Biochemist: A lone lysine sits among acidic residues at this site on the protein-export protein SecB. Here are the chains, numbered sequentially rather than by an antibody scheme.

SecB: MAEQETSPGTGDGLDTSVKTQLAIKRVYVKDVSFEVPLGVEAFTRQWQPRVNQDIATEVHKLTDDQYEVVLKITISVQEEDQVVCLVEVQQAGIFLVESADPESLAKILNTQCPAILFPYARELIDNLAVRGTFPALMLPPVNFEAIFEQALVEQGENPGGSQQSQTLN

Starting nanobody: QVQLQESGGGLVQPGGSLRLSCIASGRTLIRADRGWFRQVPGKERTFVSGISGRDGSTYYVNSVKGRFTISRDRAKNTVYLQMNSLKPEDTAVYYCAAKDTFFDKDYWGQGTQVTVSS

Computed backbone of the complex, before any changes:
């Protein structure tokens, strides 16, 4: 009986020059919610709120070299410590990542993949805000590499994902 | 960083009432499942009451049904526990809790003491 983990795998090193390849198989919304906890009172206030953004990335292995990456974003709009509106989006994609070592794989899934997904999520969030008769939020670009590097420093709070909280004006 | 803060505990006579409050800060938890647990010294923490973030359904352990009422103010990110007809066996440290299924995280408050004695 042979255990696969005892083979270095480096015995197949003849293909070490094969380039890592990333392909997008599908982009879809996995879940979305929009709420106005203040109710009608929200419409009597001036739009000068505190906007809080929380972002996390989750990764789920599907089959050989295929991964679901889920970009989770919560946007909380607050006024005088009351929640005016809340948007939560799970923007997902199925990615094929071939010929990646474990470190490169983790980086691709937690930086490039969510960066690809973010514009889709931003458009959806703005659409929801406008449909609620609030101004579009126009979320700034996110530096997913910085988020990933910070998550590595914090040593595996979520090995397959990362999270950031930010206050926006 | 997310924090849950309890308030409203204290000393009360049997048959009296108290209202506990739990405000969440650092992140909006209005869609999270929220609840109350209690702990008597030397025993494990036990469930008291919960309210579903999704639909507001309420849950109670049998020993408090009809006496305790959980409620929430979603705009204030706050959950309440109205405790009526208090008994000496209700004496415990009461903790509020939140289960954030969106980010798969659980949060706990620091606890507030409730003492029911004559």
């Amino acid at each position: 009986m042979a255990e696969q983990e005892t083979s270095p795998g480096t015995g197949d090193g003849l293909d070490t020059s094969v380039k890592t390849q990333l392909a997008i198989k599908r982009v879809y919304v996995k879940d979305v919610s929009f709420e106005v906890p203040l109710g009608v009172e929200a419409f009597t206030r001036q739009w000068q709120p505190r906007v809080n953004q929380d972002i996390a990335t989750e990764v789920h292995k599907l089959t050989d070299d295929q991964y679901e990456v889920v970009l989770k974003i919560t946007i909380s709009v607050q006024e005088e410590d009351q929640v005016v509106c809340l948007v939560e989006v799970q923007q997902a994609g199925i990615f094929l990542v071939e010929s990646a070592d474990p470190e490169s794989l983790a980086k691709i899934l937690n930086t490039q993949c969510p960066a690809i997904l973010f514009p889709y999520a931003r458009e959806l969030i703005d659409n929801l805000a406008v449909r609620g008769t609030f101004p579009a939020l126009m979320l700034p670009p996110v530096n997913f590499e910085a988020i990933f590097e910070q998550a590595l420093v914090e040593q595996g709070e979520n090995p397959g994902g990362s999270q950031q909280s930010q206050t926006l004006n | 960083q997310v924090q849950l803060q309890e308030s409203g505990g204290g000393l009360v006579q049997p048959g009296g009432s108290l209202r506990l409050s739990c405000i969440a800060s650092g992140r909006t938890l209005i869609r999270a499942d929220r609840g109350w647990f209690r702990q008597v010294p030397g025993k494990e923490r036990t469930f008291v009451s919960g309210i579903s973030g999704r639909d507001g359904s309420t849950y109670y352990v049998n020993s408090v049904k009809g006496r305790f009422t959980i409620s929430r103010d979603r705009a204030k990110n706050t959950v309440y526990l109205q405790m009526n007809s208090l008994k000496p066996e209700d004496t415990a440290v009461y903790y509020c809790a939140a289960k954030d299924t969106f980010f798969d995280k659980d949060y706990w408050g620091q606890g507030t003491q409730v003492t029911v004695s004559s």

How do they meet?

Structural biologist: CDR3 lies beside that lysine, SecB's K72, while CDR1 spans neighboring strands. Framework R74 pairs with target E35, and A75 contacts target P37, L38 and V83. All structures and binding effects here are computed, not measured.

Biochemist: What do the nanobody replacements T28V and F102Y do?

Structural biologist: Predicted affinity is lower. In CDR1, T28 hydrogen-bonds to SecB's S76 and Q78; in CDR3, F102 rests against its K72, I73 and E88 through Q90. Valine drops a hydroxyl and tyrosine adds one, but without a reliable pose, neither can be blamed.

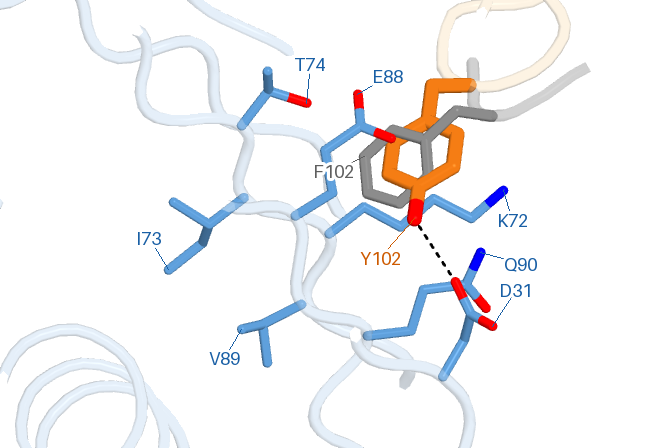
F102Y near target K72, E88 and Q90, with the old side chain gray, the new orange and target residues blue. The close-ups each come from a single predicted structure, whose polar contacts are dashed; a bond that most other predictions lack is treated as absent in the text.

Biochemist: And R27Q with F102L?

Structural biologist: That mutant scores far below the start. CDR1's R27 forms salt bridges with target D54 and E88, which neutral glutamine cannot, and leucine removes the ring at 102. Either could matter, since the mutant's placement is uncertain.

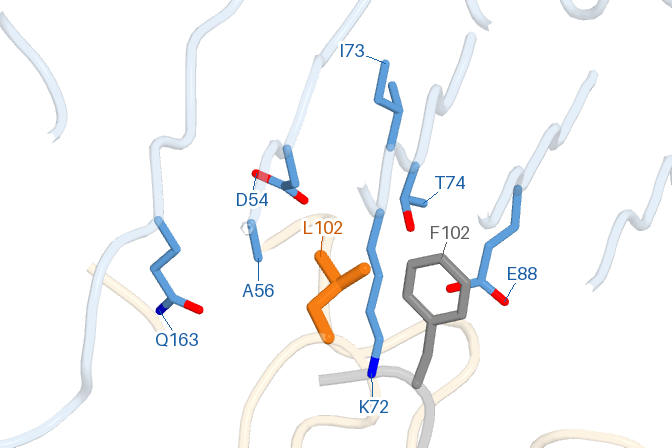
F102L near target K72, I73 and E88.

Biochemist: What about T28P with F103Y?

Structural biologist: This pair is expected to enhance affinity, and becomes the best design so far. Proline gives up threonine's hydrogen bonds but nestles against SecB's S76, V83 and L86, perhaps stiffening CDR1. Tyrosine keeps phenylalanine's packing on target A56 and K72, adding hydrogen bonds to T74, including its backbone. Meanwhile, binder R31 trades a salt bridge with target E35 for one with D31, and R27 loses its bridge to D54. Either replacement could supply the gain.

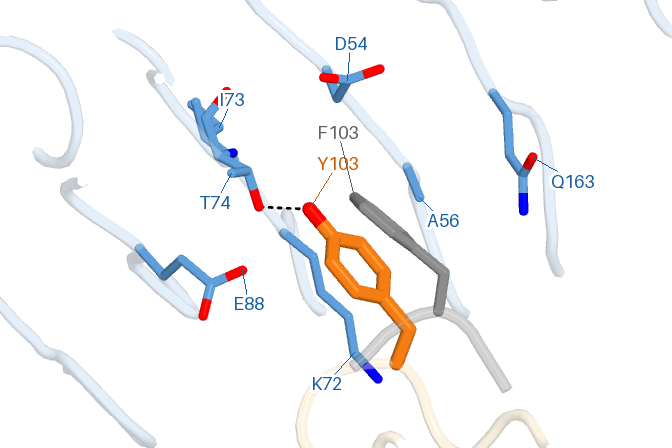
F103Y near target A56, K72 and T74.

Biochemist: Building on that, P28V and T101V?

Structural biologist: Predicted affinity falls sharply. Valine touches the same target residues as proline, and CDR3 position 101 makes no lasting contact either way. The contacts don't explain it; loop shape might.

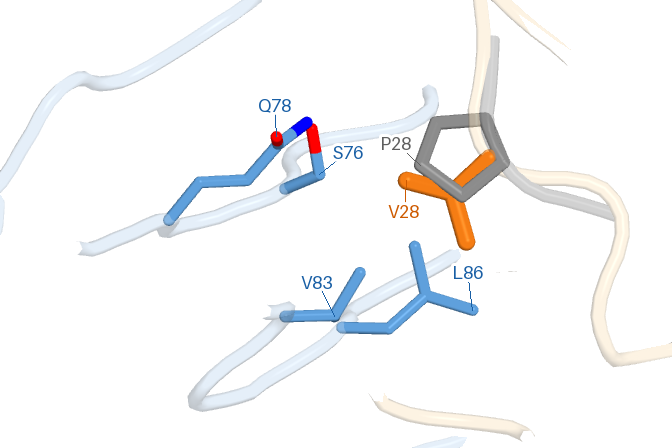
P28V near target S76, V83 and L86.

Biochemist: How about F102L and Y103N?

Structural biologist: They are expected to hurt badly. Both rings beside SecB's K72 give way to smaller side chains, plausibly costing packing, but no dependable pose emerges to show it.

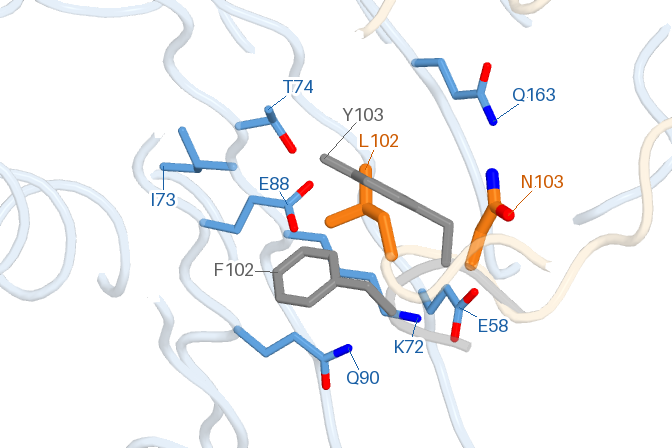
F102L and Y103N, overlaid on the earlier design's pose, near target K72, T74 and Q90.

Biochemist: Suppose we take R27V with D104R?

Structural biologist: That scores far below the best design so far. Valine retains arginine's contact with target D54 but loses T74. CDR3's D104 pairs with target K72 while sitting near like-charged E58; arginine reverses this, pairing with E58 beside K72. Each charge thus meets both attraction and repulsion, and the shortened residue 27 may contribute to the loss.

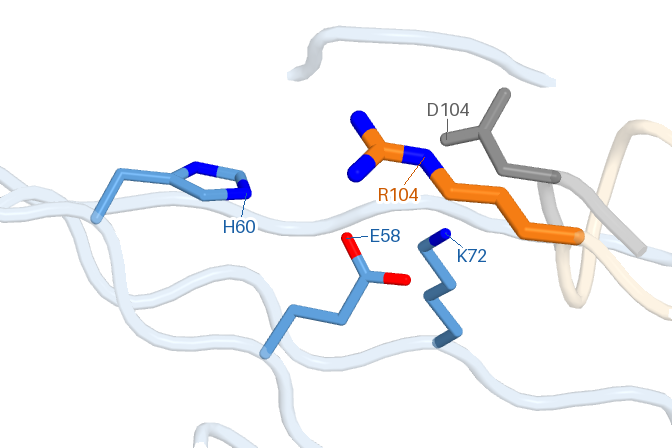
D104R near target E58, H60 and K72.

Biochemist: What happens with F102I and K105T?

Structural biologist: They are expected to reduce affinity. Isoleucine keeps the backbone hydrogen bond to SecB's K72, but loses the one to Q90 and phenylalanine's packing on D31 and E88 through Q90. CDR3's K105 only grazed target Q163, and threonine makes no persistent contact, so position 102 seems the likelier cause.

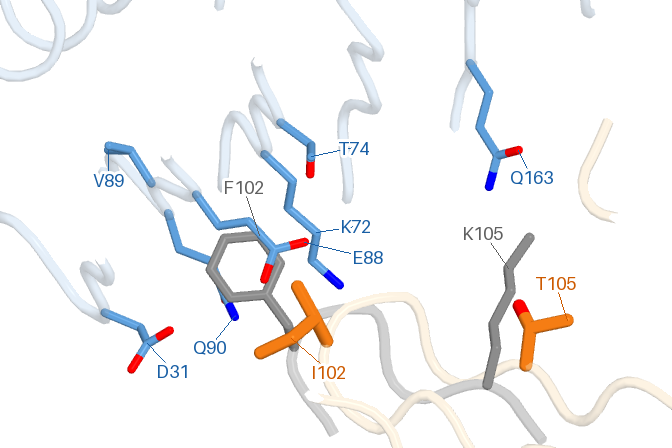
F102I and K105T near target K72, E88, Q90 and Q163.

Biochemist: And R31T alongside Y103H?

Structural biologist: Predicted affinity is much lower. CDR1's R31 forms salt bridges with target D31 and E88 and hydrogen-bonds to S33; short, neutral threonine manages only a hydrogen bond to E88. Histidine still bonds to target T74 but lacks tyrosine's packing on A56 and K72. Both losses probably count.

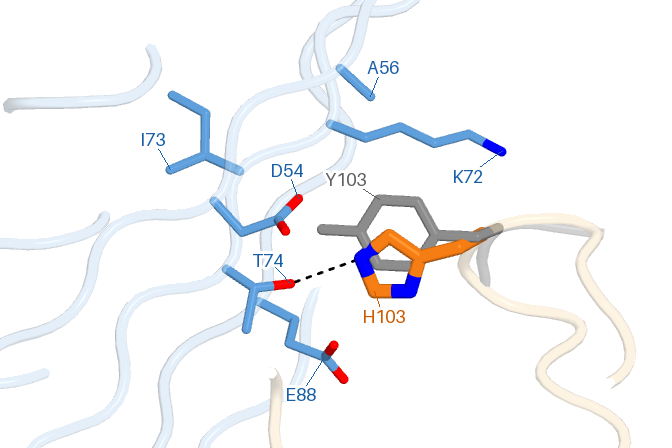
Y103H near target A56, K72 and T74.

Biochemist: What of I30K and T101I?

Structural biologist: A large drop in affinity is predicted. CDR1's I30 lies against SecB's E35, P37 and L86. Lysine gains a salt bridge to E35 and packs against S33, L86 and E88, but leaves P37. Position 101 stays unengaged, and binder D104 loses its pairing with target K72. The new charge may poorly suit a partly hydrophobic patch.

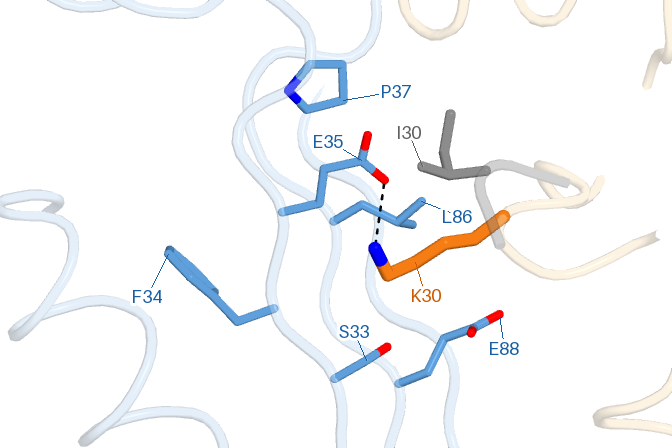
I30K near target E35, P37 and L86.

Biochemist: How does R31Y with Y103L fare?

Structural biologist: It scores well below the best design so far, by a large margin. Tyrosine cannot form arginine's salt bridges, and leucine has no hydroxyl for target T74. That is chemical inference, as the pose is unresolved.

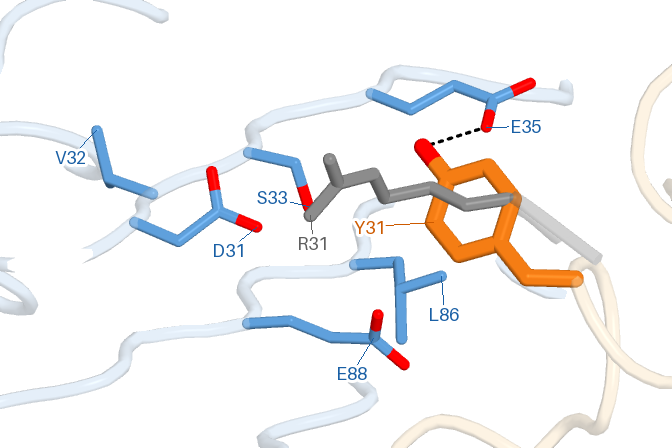
R31Y near target D31, S33 and E88.

Biochemist: And R31K with Y103V?

Structural biologist: These are expected to reduce affinity greatly. Lysine preserves arginine's contacts with SecB's D31, S33 and E88. Valine, however, merely brushes E58 and K72, losing tyrosine's packing and hydrogen bonds. That points toward position 103, without proving lysine harmless.

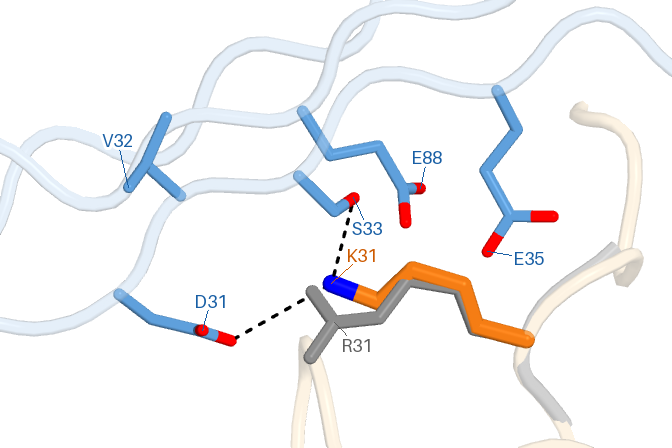
R31K near target D31, S33 and E88.

Biochemist: What about T101Q and F102Q?

Structural biologist: Predicted affinity is higher, making this the best design so far. Q101 only skims target Q90, where threonine had no stable contact. Q102 gives up much of phenylalanine's packing but keeps E88 and the backbone bond to K72, and hydrogen-bonds to SecB's Q90 and the backbones of I73 and V89. An amide both donates and accepts hydrogen bonds, which may suit these strands, though its effect isn't isolated. Binder Y103 also gains a bond to target D54's backbone, while R31 loses its bond to S33.

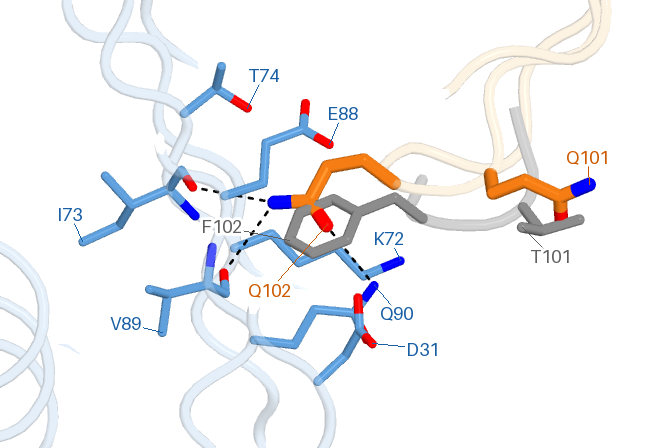
F102Q and T101Q near target I73, V89 and Q90.

Biochemist: From there, R27L and Q101D?

Structural biologist: The pair is expected to hurt considerably. Leucine holds onto target D54 but loses T74, and aspartate loses the faint touch on Q90. Removing a positive charge and adding a negative one probably suits this acidic surface poorly.

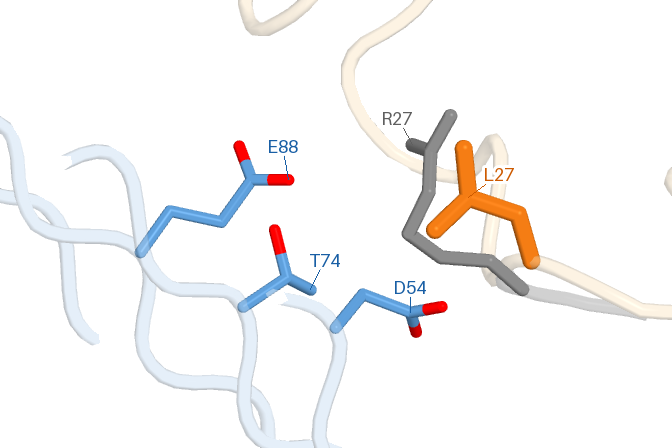
R27L near target D54, T74 and E88.

Biochemist: What if we take R27G and P28G?

Structural biologist: Predicted affinity is far lower, with no trustworthy pose. Glycines lack the side chains that met SecB's D54, T74, S76, V83 and L86, and may also loosen CDR1.

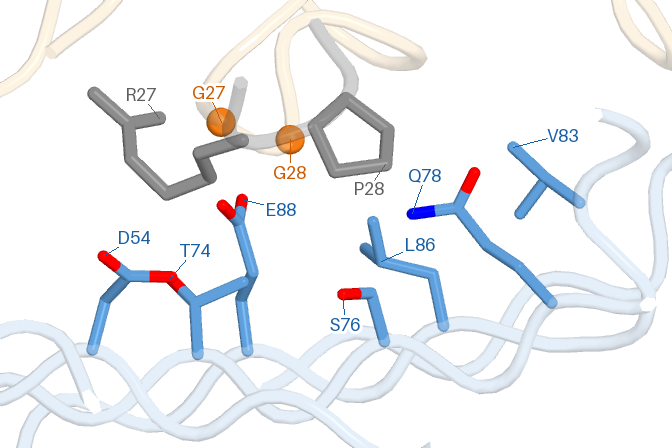
R27G and P28G, overlaid on the earlier design's pose, near target D54, T74, V83 and L86.

Biochemist: And R27L with Y103L?

Structural biologist: This scores far below the best design so far. R27 and Y103 both contact target D54 and T74, and leucines offer neither charge nor hydroxyl there. The mutant can't be placed reliably, so its contacts are unknown.

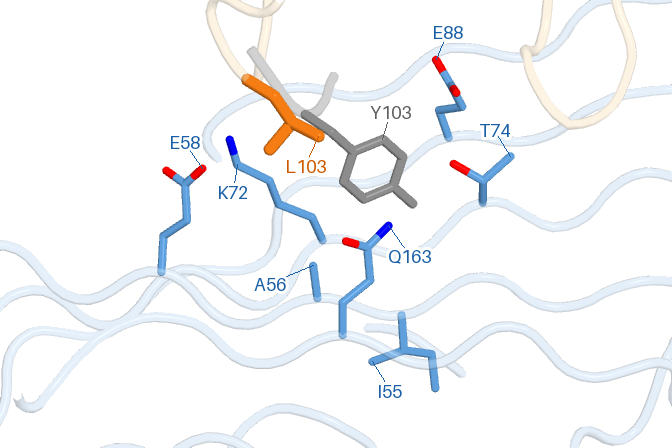
Y103L, overlaid on the earlier design's pose, near target A56, K72 and T74.

Biochemist: Which design comes out best overall?

Structural biologist: The one carrying T28P, T101Q, F102Q and F103Y. It scores far above the start, with a confidently predicted interface.

Final nanobody: QVQLQESGGGLVQPGGSLRLSCIASGRPLIRADRGWFRQVPGKERTFVSGISGRDGSTYYVNSVKGRFTISRDRAKNTVYLQMNSLKPEDTAVYYCAAKDQQYDKDYWGQGTQVTVSS

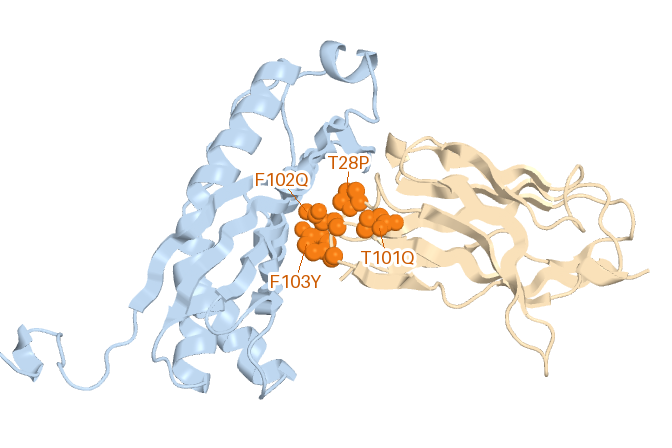
The final complex, with SecB pale blue, the nanobody pale orange and side chains differing from the start as orange spheres.

Biochemist: So what does SecB want from a binder?

Structural biologist: In CDR1, the predictions favor arginine at 27 over target D54 and T74, a positive residue at 31 reaching D31 and E88, and proline at 28 and isoleucine at 30 against V83 and L86. In CDR3, they favor glutamine at 102, alongside Q101, for hydrogen bonds to SecB's strands, tyrosine at 103 for packing and bonding to T74, and aspartate at 104 beside K72. Framework R74 and A75 keep their contacts but were never varied. The predictions disfavor neutralizing the CDR1 arginines, charging position 30, putting leucine or isoleucine at 102, or shrinking Y103. Because replacements always come in pairs, each preference remains an inference.